Nanobody design against a DinB-like protein

The target is a DinB-like domain-containing protein from Arcticibacter.

Target sequence: MEKTFYTIKITRENFLKLISDLSIESLNEIPAGFKNNIIWNLGHIIASQQIICYEFTGNTPLIESQQISNYRNGTKPENFINSDELEVMKSNLLSTIDRTEIDLRNDLFEAFKPKLLQFGLKLENVKDAINYVPIHDAIHLGYSLALKRMINH

Starting nanobody, numbered sequentially along the chain: QVQLQESGGGLVQAGGSLRLSCAASGRTDGVRIMGWYRQAPGKERELVATILDTGIIDYADSVRGRFTIARDNAKNTVYLQMNSLNPEDTAVYYCNAERFEGFDFIGNEYWGQGTQVTVSS

Computed backbone of the complex, before any changes:
């Protein structure tokens, strides 16, 4: 799993690089033709990883339940996110992955709710879920690159 | 909101057959995955079978070869044909649907109220 966790962290560091030259106003903007913004995509990859690794194994997520409710699939930006809130999200982006790696080594994840993905792949254990996280992260990184292009004109 | 309505449960002798139906209504666009779970008294709810809108199917090992799941996308309905029933199949059977906004790995789950299946020896 070491290479998988490294890949997740590299991808998430690239997400941080993507947002590093954008204002808080730009990060909250929902461009024409889109239904969300870059901050939502940041929150979404954090929430989704916590759901599949922690909720699906009967464990309490590392983030507050409101952050999951605000950013899971089917949600949208409802409120402006300020710079202090953004810094918490940026910190969580990497710290949740570091902690998931520790929790995996400590055998925290002893059960897993089997999951058939809409892609057709079956996840049978938490390691299968962790192997999918970099794919999901990359989808939303790519989506955020498209959002950034529209914001920059 | 997705609403799920199960039907077809009942009492059957061992070796018999039942056919369950579940119709989805409401916000059915994006319901990509439908399936059946069951819960016997004193046990956790367990997967029986799931089916994608593309026709990809997953069965629990305990029902493989005896149960067949099918889906009519036009009617937003999933069916479970249960053959060679035995008393261990006695449970409340719940319809499940997962609705997605776009392509994502975790959607939102909806559950029916359940239908009782009882298999007598």
């Amino acid at each position: 799993m070491e290479k998988t966790f490294y890949t997740i962290k590299i991808t998430r560091e690239n997400f941080l690089k993507l947002i590093s030259d954008l204002s808080i106003e730009s990060l909250n903007e929902i461009p024409a033709g889109f239904k969300n913004n870059i901050i939502w995509n940041l929150g979404h990859i954090i929430a989704s990883q916590q759901i599949i690794c922690y909720e699906f194994t009967g464990n309490t997520p590392l983030i507050e339940s409101q952050q999951i409710s605000n950013y899971r699939n089917g949600t949208k930006p409802e409120n402006f996110i300020n710079s202090d809130e953004l810094e918490v999200m940026k910190s969580n982006l990497l710290s949740t992955i570091d902690r998931t790696e520790i929790d995996l080594r400590n055998d925290l994840f002893e059960a897993f709710k089997p999951k058939l993905l809409q892609f057709g792949l079956k996840l049978e254990n938490v390691k299968d879920a962790i192997n999918y996280v970099p794919i999901h992260d990359a989808i939303h990184l790519g989506y955020s690159l498209a959002l950034k292009r529209m914001i920059n004109h | 909101q997705v609403q799920l309505q199960e039907s077809g449960g009942g009492l059957v002798q061992a070796g018999g057959s039942l056919r369950l139906s579940c119709a989805a209504s409401g916000r059915t666009d994006g319901v990509r995955i439908m399936g059946w779970y069951r819960q016997a008294p004193g046990k956790e709810r367990e997967l029986v079978a799931t089916i994608l809108d593309t026709g990809i199917i997953d069965y629990a090992d305990s029902v493989r070869g005896r149960f067949t799941i099918a889906r009519d996308n036009a009617k937003n309905t999933v069916y479970l044909q249960m053959n060679s029933l035995n008393p261990e199949d006695t449970a409340v059977y719940y319809c499940n649907a997962e609705r997605f906004e776009g392509f994502d790995f975790i959607g939102n789950e909806y559950w029916g109220q359940g239908t009782q299946v009882t298999v007598s020896s």

All structures and outcomes here are computed predictions, not experimental measurements.

The first trial, G107S+N108D, scores far below the starting design. In the binder's CDR3, the Gly107 backbone originally hydrogen-bonds to target Arg72, and Asn108 to Arg72 and the Asn73 backbone. The variant cannot be placed reliably on the target, and either mutation could be responsible.

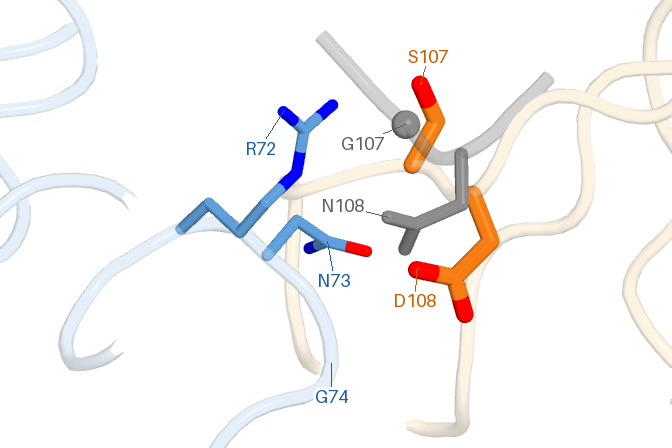
G107S+N108D laid onto the earlier pose near target Arg72, Asn73 and Gly74, with old side chains gray, new ones orange and target residues blue. The close-ups each come from a single predicted structure, whose polar contacts are dashed; a bond that most other predictions lack is treated as absent in the text.

I57T leaves the modelled interaction essentially unchanged. Neither side chain at this CDR2 position makes lasting contact with the target, though binder Arg32 loses its hydrogen bond to target Gln118. The starting design remains the current lead.

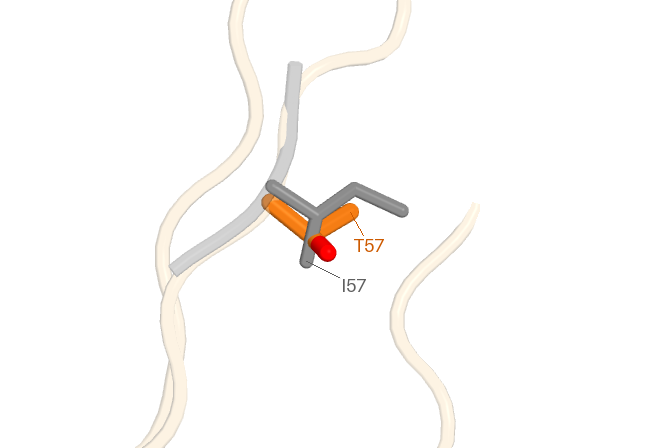
I57T, with no target residue close enough to draw.

F100Q+G107E is strongly disfavored by the calculation. It replaces a CDR3 ring resting on target Gln118 with a polar amide and puts a charge where the binder's backbone meets target Arg72. No dependable binding mode emerges, and the two effects cannot be separated.

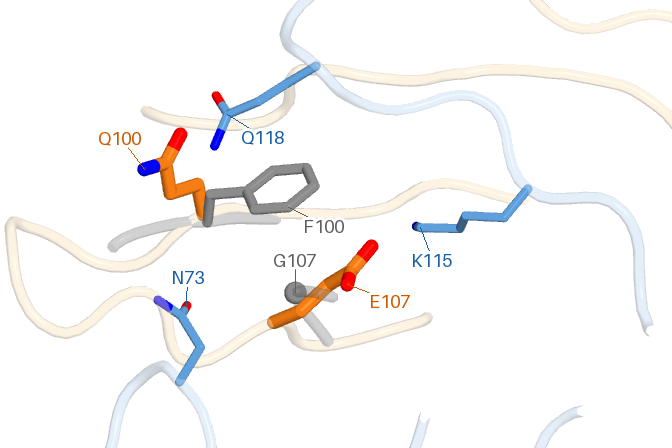
F100Q+G107E laid onto the earlier pose near target Asn73, Lys115 and Gln118.

F105L is expected to help and becomes the current lead. Phe105 in CDR3 lies against target Ser48, Ile52, Leu117, Tyr132 and His136. Leucine keeps all of these but Ser48, which binder Ile106 also lets go. A smaller, nonaromatic side chain may fit this largely hydrophobic site more comfortably.

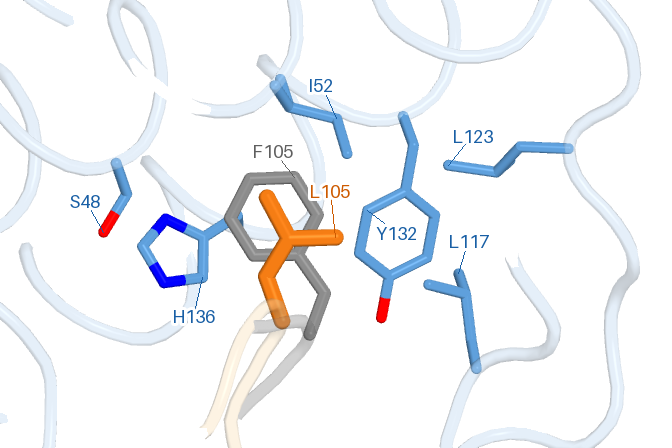
F105L among target Ser48, Ile52, Leu117, Leu123, Tyr132 and His136.

N108D alone makes the modelled interaction much weaker. Aspartate loses the hydrogen bonds to target Arg72 and the Asn73 backbone, and binder Glu101 slips off target Asn73 and Gly74. Although an acid might seem suited to arginine, it cannot donate a hydrogen bond as the amide can, which probably matters here. This mutation could by itself explain the first trial.

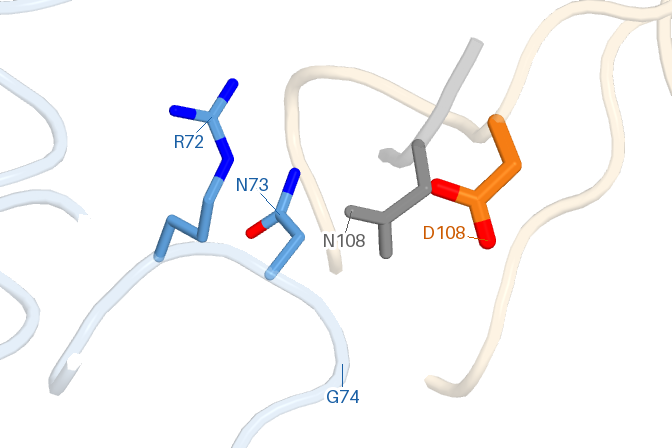
N108D beside target Arg72, Asn73 and Gly74.

R32K+L52N scores above the current lead and replaces it. In CDR1, Lys32 rests on target Gln118 as arginine did. In CDR2, Asn52 trades leucine's packing against target Leu116 and Gln118 for a hydrogen bond to the Gln118 backbone. Binder Ile33, Tyr37 and Leu47 also reach target Leu117, Lys113 and Pro114, respectively. The pair may seat the nanobody more closely along this stretch, but neither mutation can take sole credit.

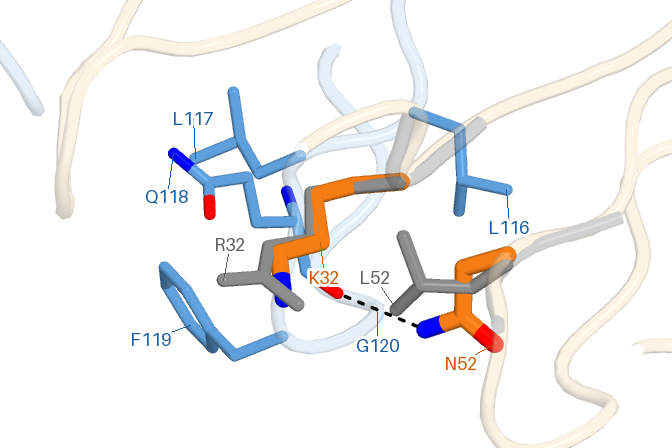
R32K+L52N along target Leu116, Leu117, Gln118, Phe119 and Gly120.

I57T, applied to this new lead, makes no appreciable difference and is not kept. Binder residue 57 now hydrogen-bonds to target Lys122 with either side chain. The bond uses the backbone, which probably explains the tolerance.

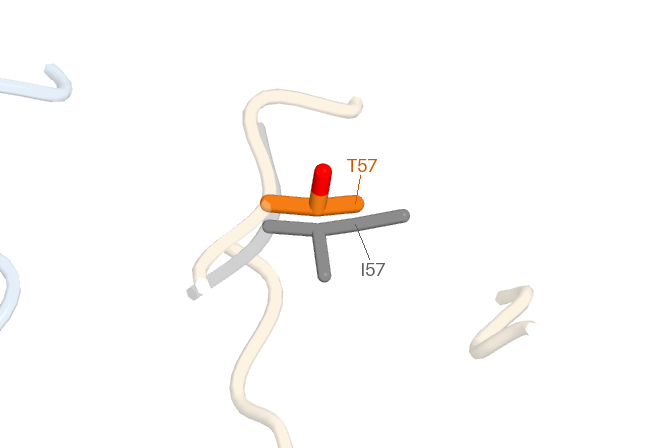
I57T, with no target residue within drawing range.

I33K+F103H is expected to hurt badly. Binder Ile33 packs against target Leu117, and Phe103 against Phe119 and Ile139, but the variant has no well-defined placement. Putting charged or polar groups against these hydrophobic partners is a plausible cause, with each mutation's share unknown.

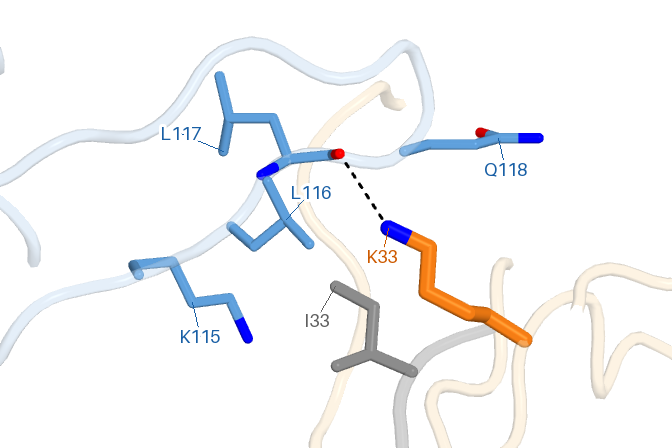
I33K near target Lys115, Leu116, Leu117 and Gln118.

E101L scores far below the current lead. Glu101 in CDR3 lies against target Gly74 and hydrogen-bonds to Asn73 through its backbone. Leucine holds neither contact, and binder Gly107 loses its bond to target Arg72. The glutamate may help position CDR3 against this polar loop, so a backbone contact does not guarantee that a side chain is free to change.

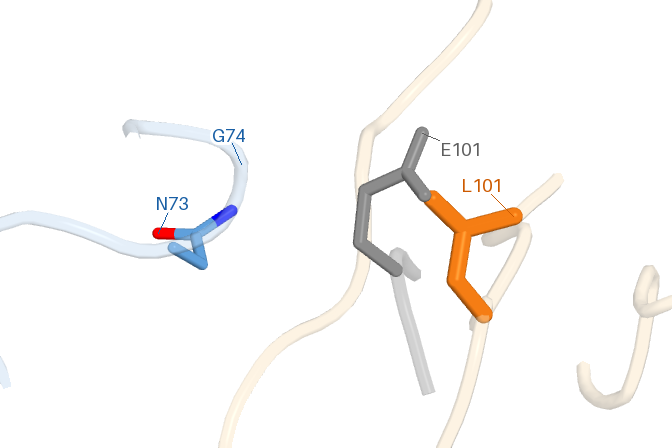
E101L beside target Asn73 and Gly74.

N52D+F103L is heavily disfavored by the calculation, which finds no convincing complex. Binder Asn52 was hydrogen-bonded to the target Gln118 backbone, and Phe103 covered target Phe119 and Ile139. Losing the amide donor, the aromatic ring or both could account for the result.

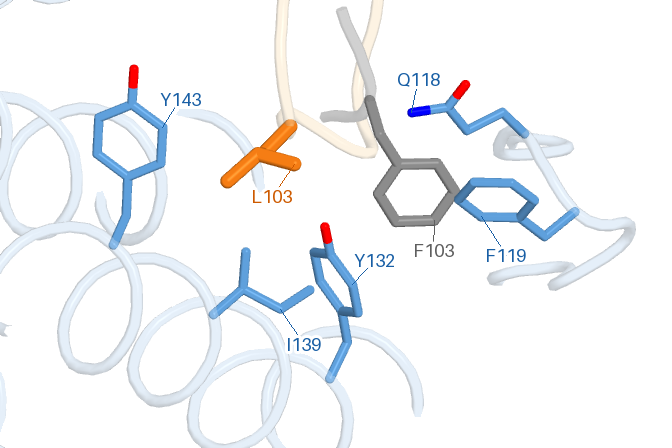
F103L near target Gln118, Phe119, Tyr132, Ile139 and Tyr143.

F100L scores level with the current lead and is not carried forward. Leucine rests on target Gln118 just as phenylalanine does, while binder Ile33 shifts from target Leu117 to Leu116. An aromatic ring therefore seems unnecessary at binder position 100.

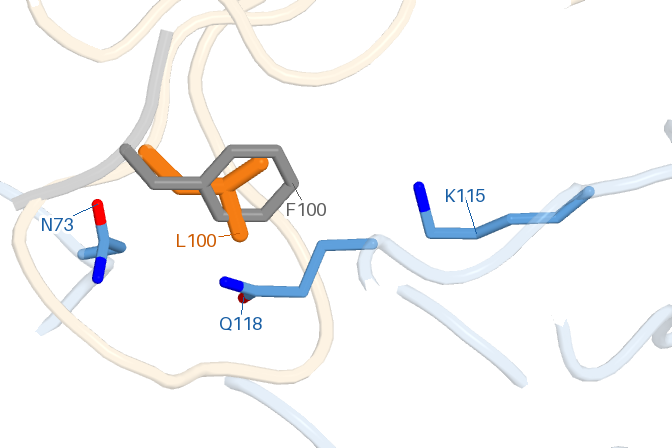
F100L near target Asn73, Lys115 and Gln118.

With F100R+F103L, the modelled interaction gets far weaker. The original rings meet target Gln118, Phe119 and Ile139, whereas the variant's position is too uncertain to assign contacts. Arginine may be repelled by nearby target Lys115. Every variant lacking binder Phe103 has also fared poorly, but always with a second mutation, so its importance remains an inference.

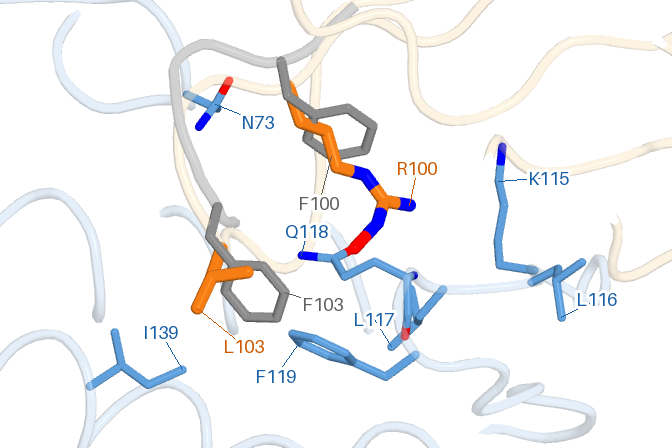
F100R+F103L near target Asn73, Lys115 through Phe119, and Ile139.

D58K is expected to hurt severely. Asp58 in CDR2 lies against target Lys122, with which it forms a salt bridge in the starting design. Reversing the charge leaves no reliable binding arrangement, most likely because the lysines repel each other.

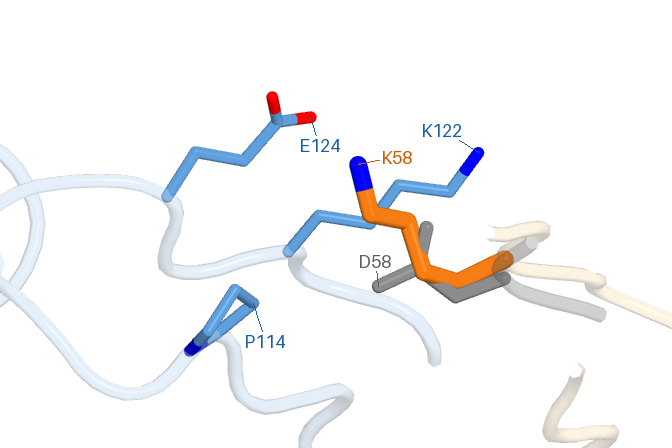
D58K near target Pro114, Lys122 and Glu124.

I56L scores well below the current lead, a large drop for so conservative a mutation. Both CDR2 side chains touch target Gly120, but with leucine, binder Ile57 and Gly102 lose their backbone hydrogen bonds to target Lys122 and Gln118, respectively. Isoleucine's branching close to the backbone may hold the nanobody in register with this strand.

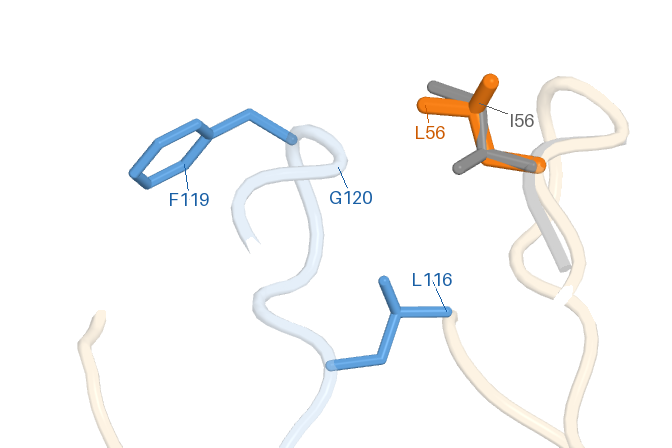
I56L near target Leu116, Phe119 and Gly120.

T50W+I56L is also strongly disfavored. Thr50 in CDR2 only grazes target Leu116, whereas tryptophan spreads across Pro114, Lys115, Leu116 and Lys122. Binder Leu56 still touches target Gly120, but binder Tyr37 and Leu47 lose target Lys113 and Pro114. Tryptophan may crowd these neighbors, though I56L is costly on its own, so all that is clear is that the added bulk does not rescue it.

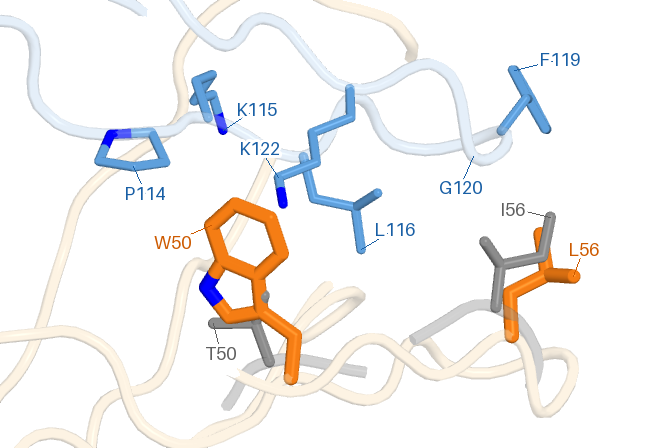
T50W+I56L along target Pro114, Lys115, Leu116, Phe119, Gly120 and Lys122.

D104N+I106V weakens the modelled interaction sharply. Asp104 in CDR3 hydrogen-bonds to target His44, Asn73 and His136, and asparagine drops the His136 bond. Val106 keeps isoleucine's contacts with target Ile51 and Ile52 but exchanges Ser48 for Phe56. Binder Asn108 also loses its bond to target Arg72. The histidines may prefer a carboxylate, although the shorter residue at 106 could contribute too.

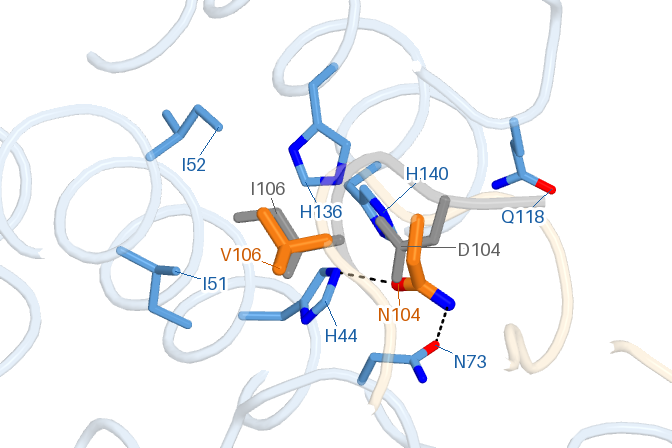
D104N+I106V among target His44, Ile51, Ile52, Asn73, Gln118, His136 and His140.

T50L+I57V is favored by the calculation and becomes the current lead. Binder Leu50 packs against target Leu116, which threonine scarcely reached, and binder Ile33 moves from target Leu117 onto Leu116 as well. Val57 retains the backbone bond to target Lys122. Better hydrophobic cover of Leu116 is a plausible explanation, but neither mutation is tested alone.

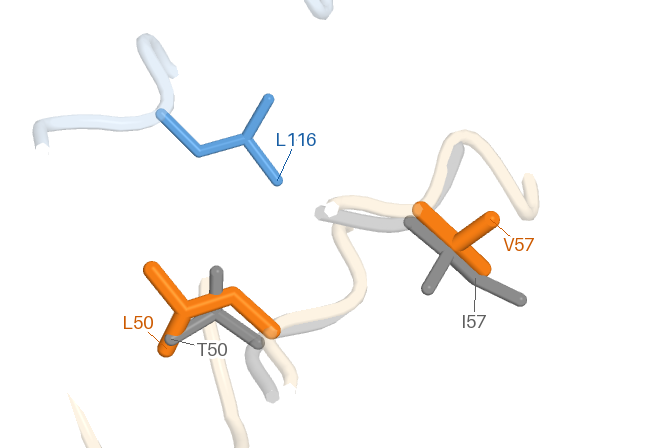
T50L+I57V with target Leu116.

The best design overall carries R32K+T50L+L52N+I57V+F105L. It scores far above the starting nanobody, and its interface is predicted with confidence.

Final sequence: QVQLQESGGGLVQAGGSLRLSCAASGRTDGVKIMGWYRQAPGKERELVALINDTGIVDYADSVRGRFTIARDNAKNTVYLQMNSLNPEDTAVYYCNAERFEGFDLIGNEYWGQGTQVTVSS

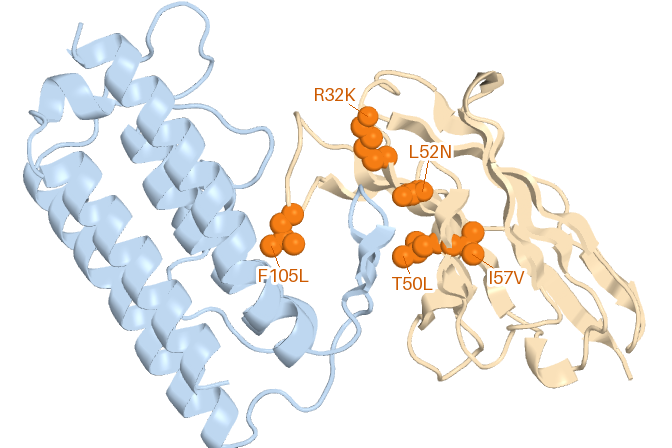
The whole final complex, with the target pale blue, the binder pale orange and side chains that differ from the start as orange spheres.

The predictions favor a binder whose CDR3 combines hydrophobic packing with specific polar contacts. Leucine is preferred to phenylalanine at binder position 105, against target Ile52, Leu117, Tyr132 and His136. Binder Glu101 and Asn108 are worth preserving against the target's Arg72 to Gly74 loop. On the weaker evidence of paired mutations, so are Phe103 against target Phe119 and Ile139, Asp104 at the target histidines, Ile106 against target Ile51 and Ile52, and Gly107 at target Arg72.

Along the target's Leu116 to Lys122 stretch, the calculations favor binder Ile56 against Gly120 and an acid at binder position 58 facing Lys122. Binder Leu50 on Leu116 and Asn52 at the Gln118 backbone also appear to suit it, each having arrived with a partner mutation. Binder position 57 tolerates isoleucine, threonine or valine, and position 100 phenylalanine or leucine. The clearest choices to avoid on the binder are lysine at 58, leucine at 56 or 101, and aspartate at 108, each of which alone is predicted to weaken binding greatly.